Biochemist: The target is a histidine phosphatase family protein from Chitinophagaceae.

Target sequence: MKKIILIILSLFLMYKMQAQTTFILIRHAEKDTTMQGATMMNANPNLSKSGLQRAENLVTVLKDYKPDEIYSTNFIRTKSTVTPLAKKFSKEIVMYDYTKLNSFADSLLLKQHKTIVIAGHNNTTPALVNLLIKQNKFTTLEETVYNKIFIVTVKNQEADVKVITY

Starting minibinder: EINLEKMSIRELKDFRQNAKEYLQNLIAKDDKAAKKSYKKFSKEAQAAFAEWFKEVVEGDLEESRQDFVRNLKELIKEISAELKKR

Predicted starting complex, target first:
Amino acid sequence: MKKIILIILSLFLMYKMQAQTTFILIRHAEKDTTMQGATMMNANPNLSKSGLQRAENLVTVLKDYKPDEIYSTNFIRTKSTVTPLAKKFSKEIVMYDYTKLNSFADSLLLKQHKTIVIAGHNNTTPALVNLLIKQNKFTTLEETVYNKIFIVTVKNQEADVKVITY
Amino acid sequence: EINLEKMSIRELKDFRQNAKEYLQNLIAKDDKAAKKSYKKFSKEAQAAFAEWFKEVVEGDLEESRQDFVRNLKELIKEISAELKKR
Repeated sequence: MKKIILIILSLFLMYKMQAQTTFILIRHAEKDTTMQGATMMNANPNLSKSGLQRAENLVTVLKDYKPDEIYSTNFIRTKSTVTPLAKKFSKEIVMYDYTKLNSFADSLLLKQHKTIVIAGHNNTTPALVNLLIKQNKFTTLEETVYNKIFIVTVKNQEADVKVITY
Repeated sequence: EINLEKMSIRELKDFRQNAKEYLQNLIAKDDKAAKKSYKKFSKEAQAAFAEWFKEVVEGDLEESRQDFVRNLKELIKEISAELKKR
């Protein structure tokens, strides 16, 4: 009995050590910049027409990743960016607090054998990537850059990051 | 929504000055000064800007800061145009 328990514990530990998680991080797509009454611009705009098209294109670009979990900040533009993807894979969009990125990154790094999509913003998305890779590699995206996907693969506590344009 | 046409000349001048001070503090990323100057806005203006204030000053969301700065510049221009009509 003790030998069987040790074998099971050893296999469990080996499984945990070989686990890979893929994080797919994006800034929200293009937002509507038209303002009703210029003095009272909308702080929570919808996606523009181009942004809606980009959100649909995200489904095609990510077709082979099969997300297990989808996260968004609580803004219309970030949620709308991942809504077509969430519908495609029948996933809920889980909200996260963009003011608590350190603790969010810690919770994400505990995930194993997962593909996780995360929608954020021009400064918070690269900041979250840096937290996941434990390096200060990326800076705030320029205001007009909506077409980058950060793909972070974590395996054996080592992180690899690639950036694709879509 | 803020209606500039319903504001007195004194209210418009005060609003413009408060907007200029707040804008300066946002550009400088001085959260303490931004919070102080924000309180100088009327209650109506504070309510209208509340989501922006939360995102920028409390949440440090950079895209919202950039948007708020642009919109405050436009607001100041609109207040100045309204004053010129008077």

All structures and binding effects discussed here come from computational prediction, not measurement.

What does D60E/E62K/D67E do to the binder?

Structural biologist: It is predicted to impair binding severely. Loop residue D60 and neighboring E62 originally make backbone hydrogen bonds to the target's N123, while D67 in helix 4 pairs with its K31. The mutant has no reliable pose, so I cannot separate the charge reversal from the two lengthened side chains.

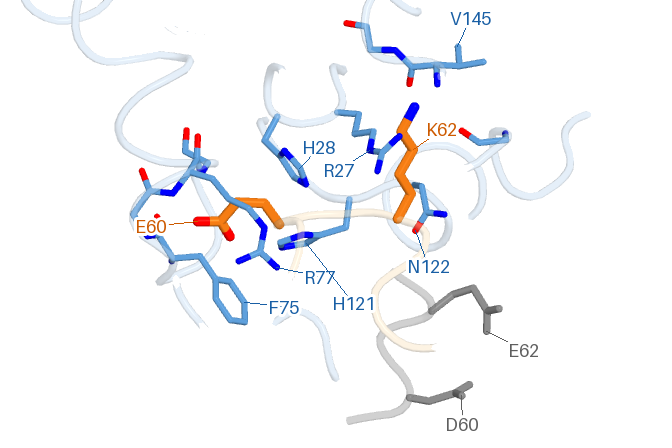
D60E and E62K, overlaid on the earlier pose near target R27, H28 and R77, with old side chains gray, new ones orange and target residues blue. Each close-up shows one of several predicted models, with close polar atoms joined by dashes; a bond that most other predictions lack is treated as absent in the text.

Biochemist: How about Q66R in helix 4?

Structural biologist: The prediction is impaired binding. Arginine keeps glutamine's contact with the target's E143 and adds a salt bridge, but binder E63 loses its backbone hydrogen bond to the target's N122. That loss may outweigh the new charge pair.

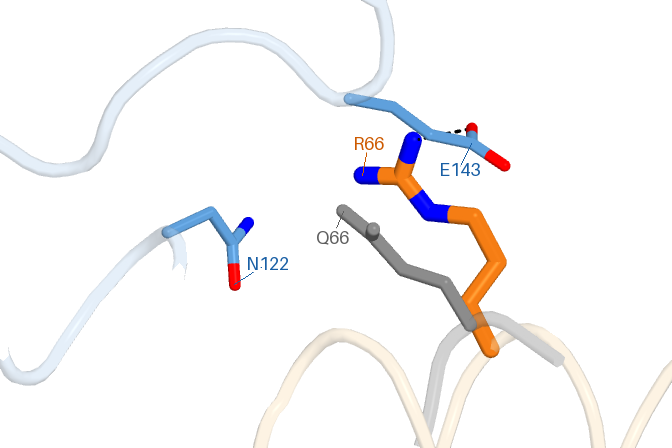
Q66R beside target N122 and E143.

Biochemist: And E63P, in the same helix?

Structural biologist: Predicted binding is greatly impaired, with no dependable pose. E63 forms salt bridges to the target's R27 and R77 and hydrogen bonds to its H28 and N122. Proline has neither a carboxylate nor a backbone NH, so it probably dismantles this network.

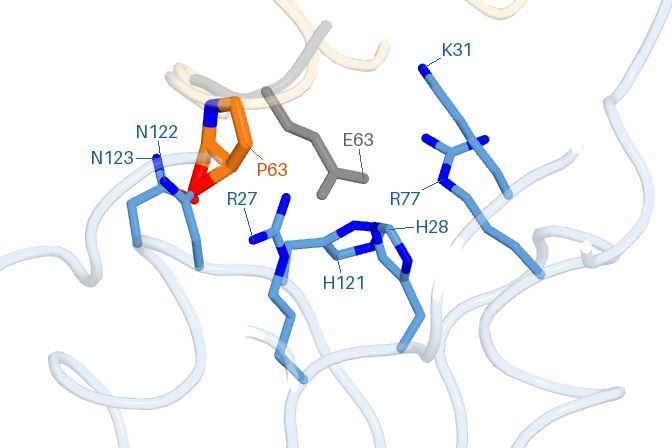
E63P among target R27, H28, R77 and N122.

Biochemist: What happens with E55V in helix 3?

Structural biologist: Predicted binding is essentially unchanged, so the starting design remains the incumbent. Valine rests against the target's F75 as glutamate does, suggesting that this contact needs no charge.

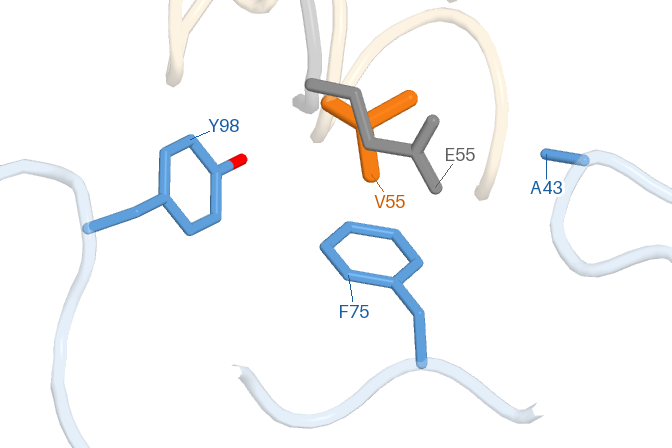
E55V near target A43, F75 and Y98.

Biochemist: What about W52V/R70F/E78F?

Structural biologist: That is predicted to impair binding sharply. W52 in helix 3 covers the target's M41, N42 and A43; in helix 4, R70 pairs with the target's E143 and E78 touches its A38. No credible pose remains. Losing the large ring or the salt bridge could each contribute.

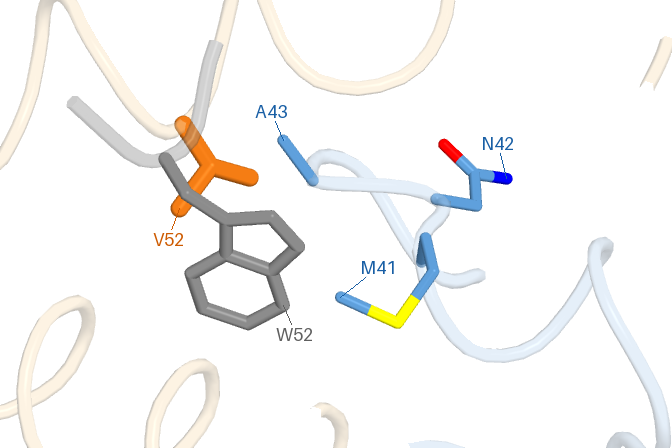
W52V beside target M41, N42 and A43.

Biochemist: How does L4I/L61A fare?

Structural biologist: Binding is predicted to be heavily impaired, and the pose becomes uncertain. Of these loop residues, L4 has no steady target contact, whereas L61 nestles against the target's F75, Y98 and H121. I suspect alanine is too small for that aromatic patch, though it is not tested alone.

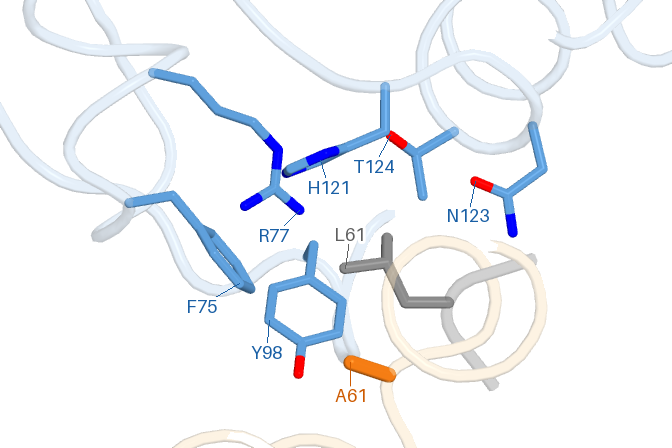
L61A facing target F75, Y98 and H121.

Biochemist: And A48S/W52F/L61P?

Structural biologist: The model predicts a major impairment and cannot place the binder reliably. A48 in helix 3 has no steady target contact, but W52 and L61 both provide hydrophobic packing. Proline might distort the loop, although the three effects are entangled.

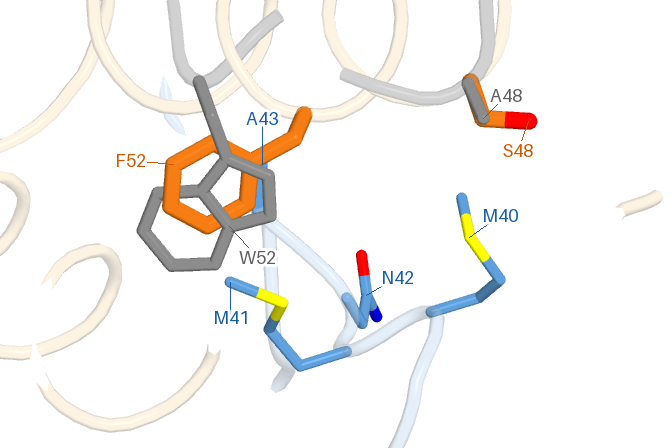
W52F and A48S, overlaid on the earlier pose beside target M40 to A43.

Biochemist: What does N71Y do in helix 4?

Structural biologist: It is predicted to improve binding and becomes the incumbent. Both residues touch the target's M41, but an aromatic ring plausibly suits methionine better than a small polar amide does. The gain comes despite binder W52 losing contact with the target's N42.

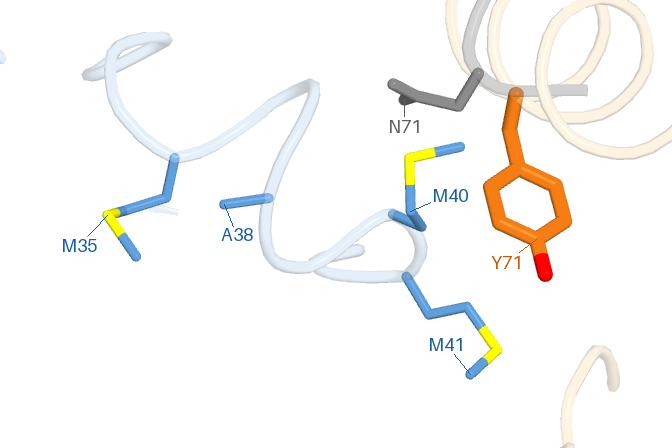
N71Y near target M35, A38, M40 and M41.

Biochemist: With Y71 in place, what about E62Q/R70H?

Structural biologist: A large impairment of binding is predicted. Q62 still touches the target's N123, but loses the backbone hydrogen bond to it and the contact with target T140. Histidine, shorter than arginine and mostly neutral, gives up the salt bridge to target E143. Either mutation could be responsible.

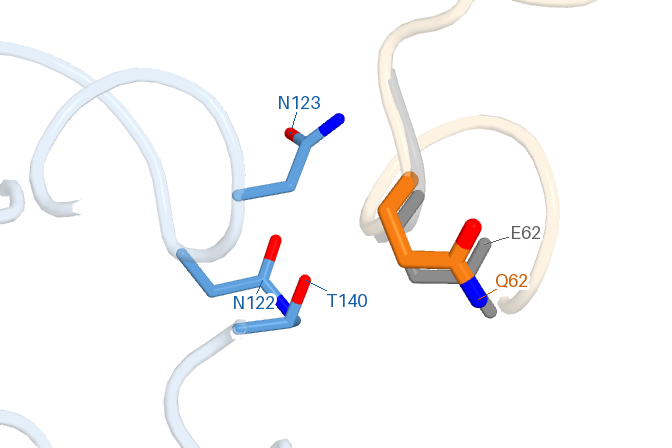
E62Q beside target N122, N123 and T140.

Biochemist: How does W52F/G59S/E63D compare?

Structural biologist: It is predicted to impair binding. F52 keeps the target's M41 and A43 and adds N42, while S59, ending helix 3, leans on the target's Y98, which glycine only grazes. The shorter D63 retains the salt bridge to target R77 and gains a hydrogen bond to H121, but loses the bridges to R27 and K31. No single cause is isolated.

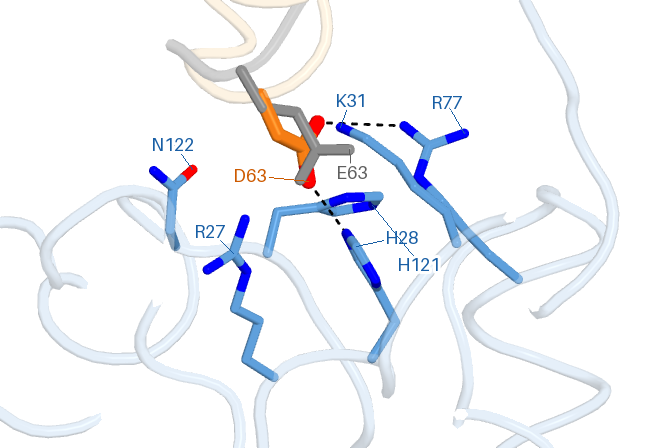
E63D among target R27, H28, K31, R77 and H121.

Biochemist: And L61V/E74R?

Structural biologist: Predicted binding is badly impaired, leaving no trustworthy pose. E74 in helix 4 has no steady target contact in the incumbent, so my suspicion falls on valine, which may be too short to fill leucine's place against the target's aromatic residues.

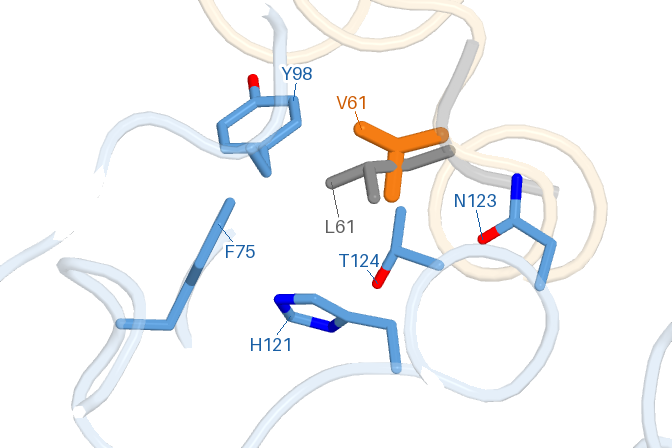
L61V facing target F75, Y98 and H121.

Biochemist: What comes of W52F/R70Y?

Structural biologist: This pair is predicted to impair binding. F52 again contacts the target's M41, N42 and A43, whereas Y70 loses the salt bridge to its E143 and finds no steady partner. The missing charge pair seems the likelier cause.

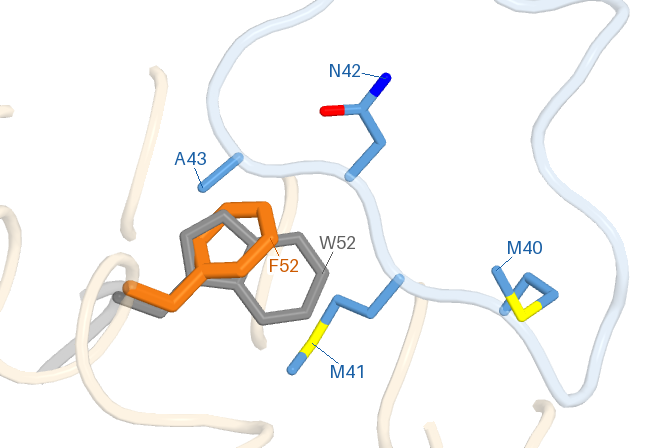
W52F beside target M40, M41, N42 and A43.

Biochemist: What about E63Q/D67W?

Structural biologist: Binding is predicted to be drastically impaired, with no convincing pose. In the incumbent, E63 pairs with the target's R27, K31 and R77, and D67 also pairs with K31. Removing both negative charges probably leaves that basic cluster uncompensated, and tryptophan's bulk may add to the problem.

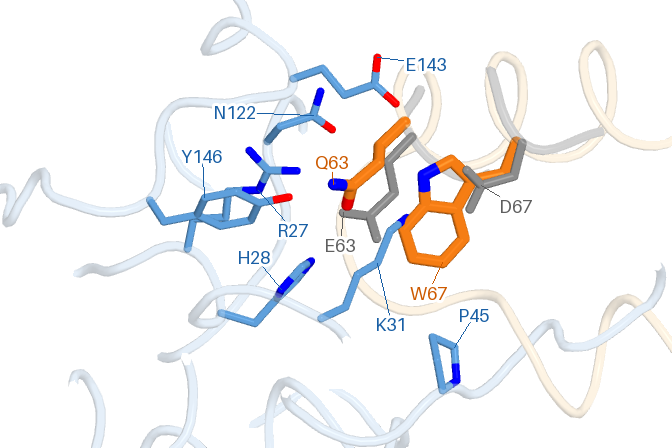
E63Q and D67W, overlaid on the earlier pose near target R27, H28, K31 and E143.

Biochemist: And E55Y/E63D?

Structural biologist: The prediction is improved binding, and both mutations join the incumbent. Y55 keeps the contact with the target's F75 and also reaches its A43. D63 holds on to target H28, R77 and N122 while losing the bridges to R27 and K31. The ring's broader coverage may explain the gain, but neither mutation is isolated.

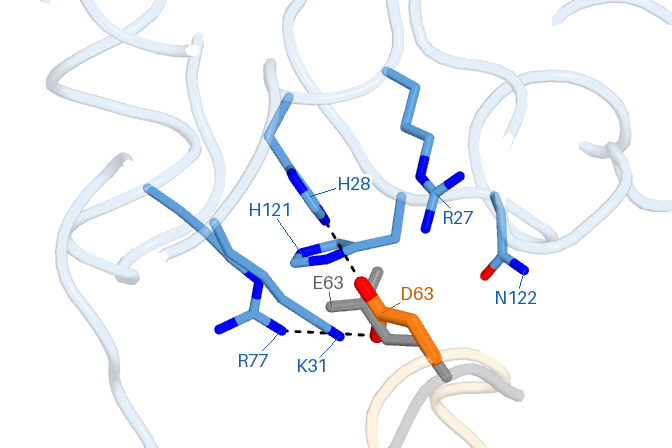
E63D among target R27, H28, K31, R77 and N122.

Biochemist: What does F49E/L61K do to that design?

Structural biologist: It is predicted to impair binding profoundly, and no pose is reliable. F49 in helix 3 lies against the target's M40, and L61 against its aromatic patch. Both mutations put charges at hydrophobic contacts, where shedding water is presumably costly.

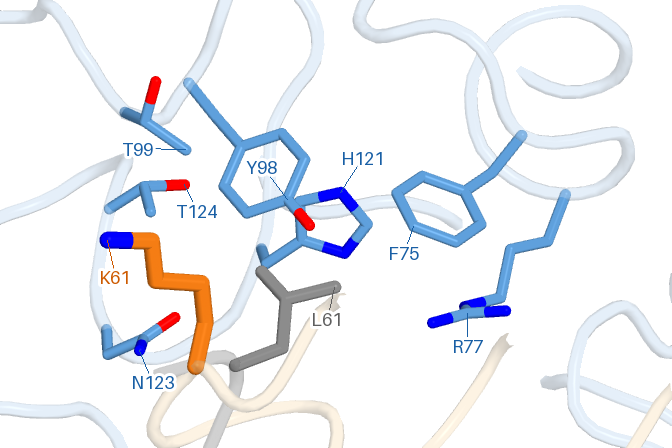
L61K facing target F75, Y98 and H121.

Biochemist: How about A48L/W52F/L61I?

Structural biologist: Binding is predicted to improve, making this the incumbent. Alanine only brushes the target's M40, but L48 reaches its T39 and M41. F52 trades target M40 for N42, and I61, as large as leucine, keeps target Y98 and H121 but loses F75. Binder D63 also gains a backbone hydrogen bond to target K31. The added packing at 48 may help, though the credit belongs to the set.

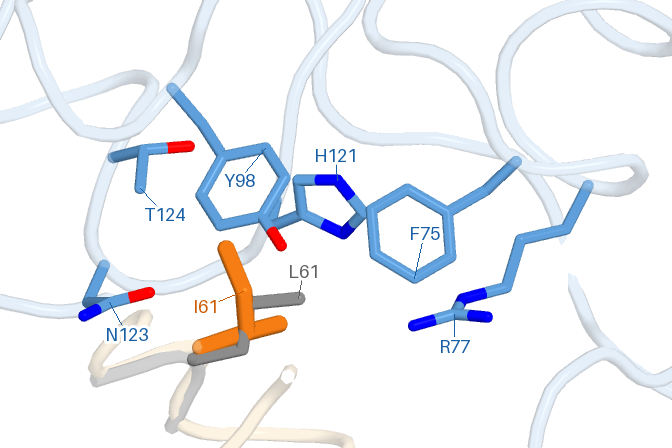
L61I near target F75, Y98 and H121.

Biochemist: And I9V/L48F/E74R?

Structural biologist: Predicted binding is impaired. Position 9 in helix 1 makes no steady target contact either way. F48 keeps the target's M41 but loses T39, and R74 gives up contact with target M35 while gaining a hydrogen bond to the Q36 backbone. Binder Y71 also loses target M35 and N42, so the mutations may together loosen the fit along this loop.

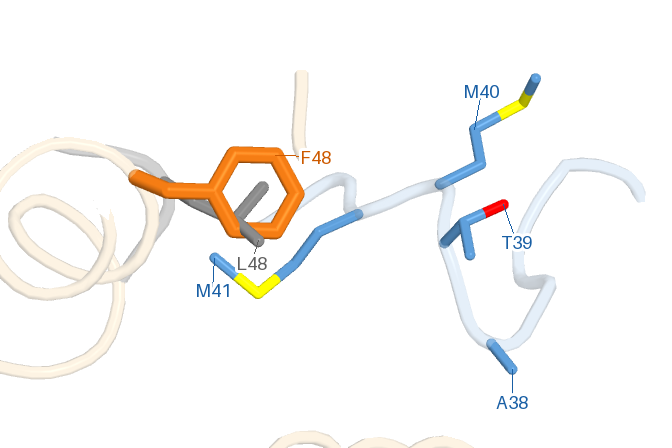
L48F beside target A38, T39, M40 and M41.

Biochemist: Which design is best overall?

Structural biologist: The one carrying A48L/W52F/E55Y/L61I/E63D/N71Y. It has a confidently modelled interface and is predicted to bind far better than the starting design.

Final sequence: EINLEKMSIRELKDFRQNAKEYLQNLIAKDDKAAKKSYKKFSKEAQALFAEFFKYVVEGDIEDSRQDFVRYLKELIKEISAELKKR

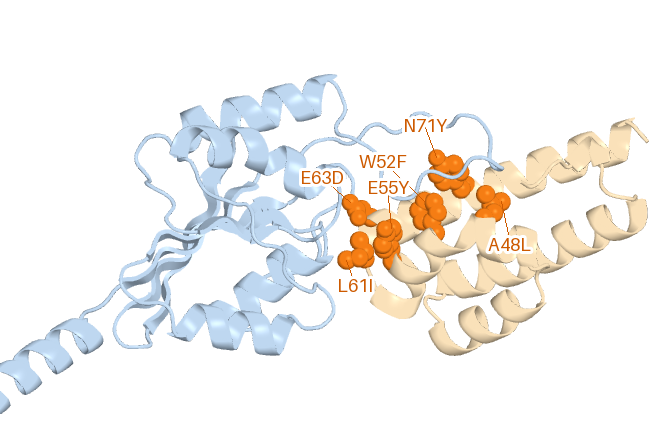
The final complex, with the target pale blue, the binder pale orange and side chains that differ from the start as orange spheres.

Biochemist: So what does this target want from a binder?

Structural biologist: The predictions favor an acid at binder position 63. In the final model, aspartate there pairs with all of the target's R27, K31 and R77 and hydrogen bonds to its H28. Around it, they favor keeping binder D60 and E62 against target N123, D67 paired with target K31, and R70 paired with target E143.

They also favor hydrophobic coverage. Binder L48, F49, F52 and Y71 surround the target's M41, tyrosine at 55 spans its A43 and F75, and leucine or isoleucine at 61 meets its Y98 and H121.

They disfavor proline at 63 and arginine at 66. With less certainty, because these changes come in combinations, they also disfavor neutralizing 63 and 67, replacing R70, and putting small, charged or proline residues at 61.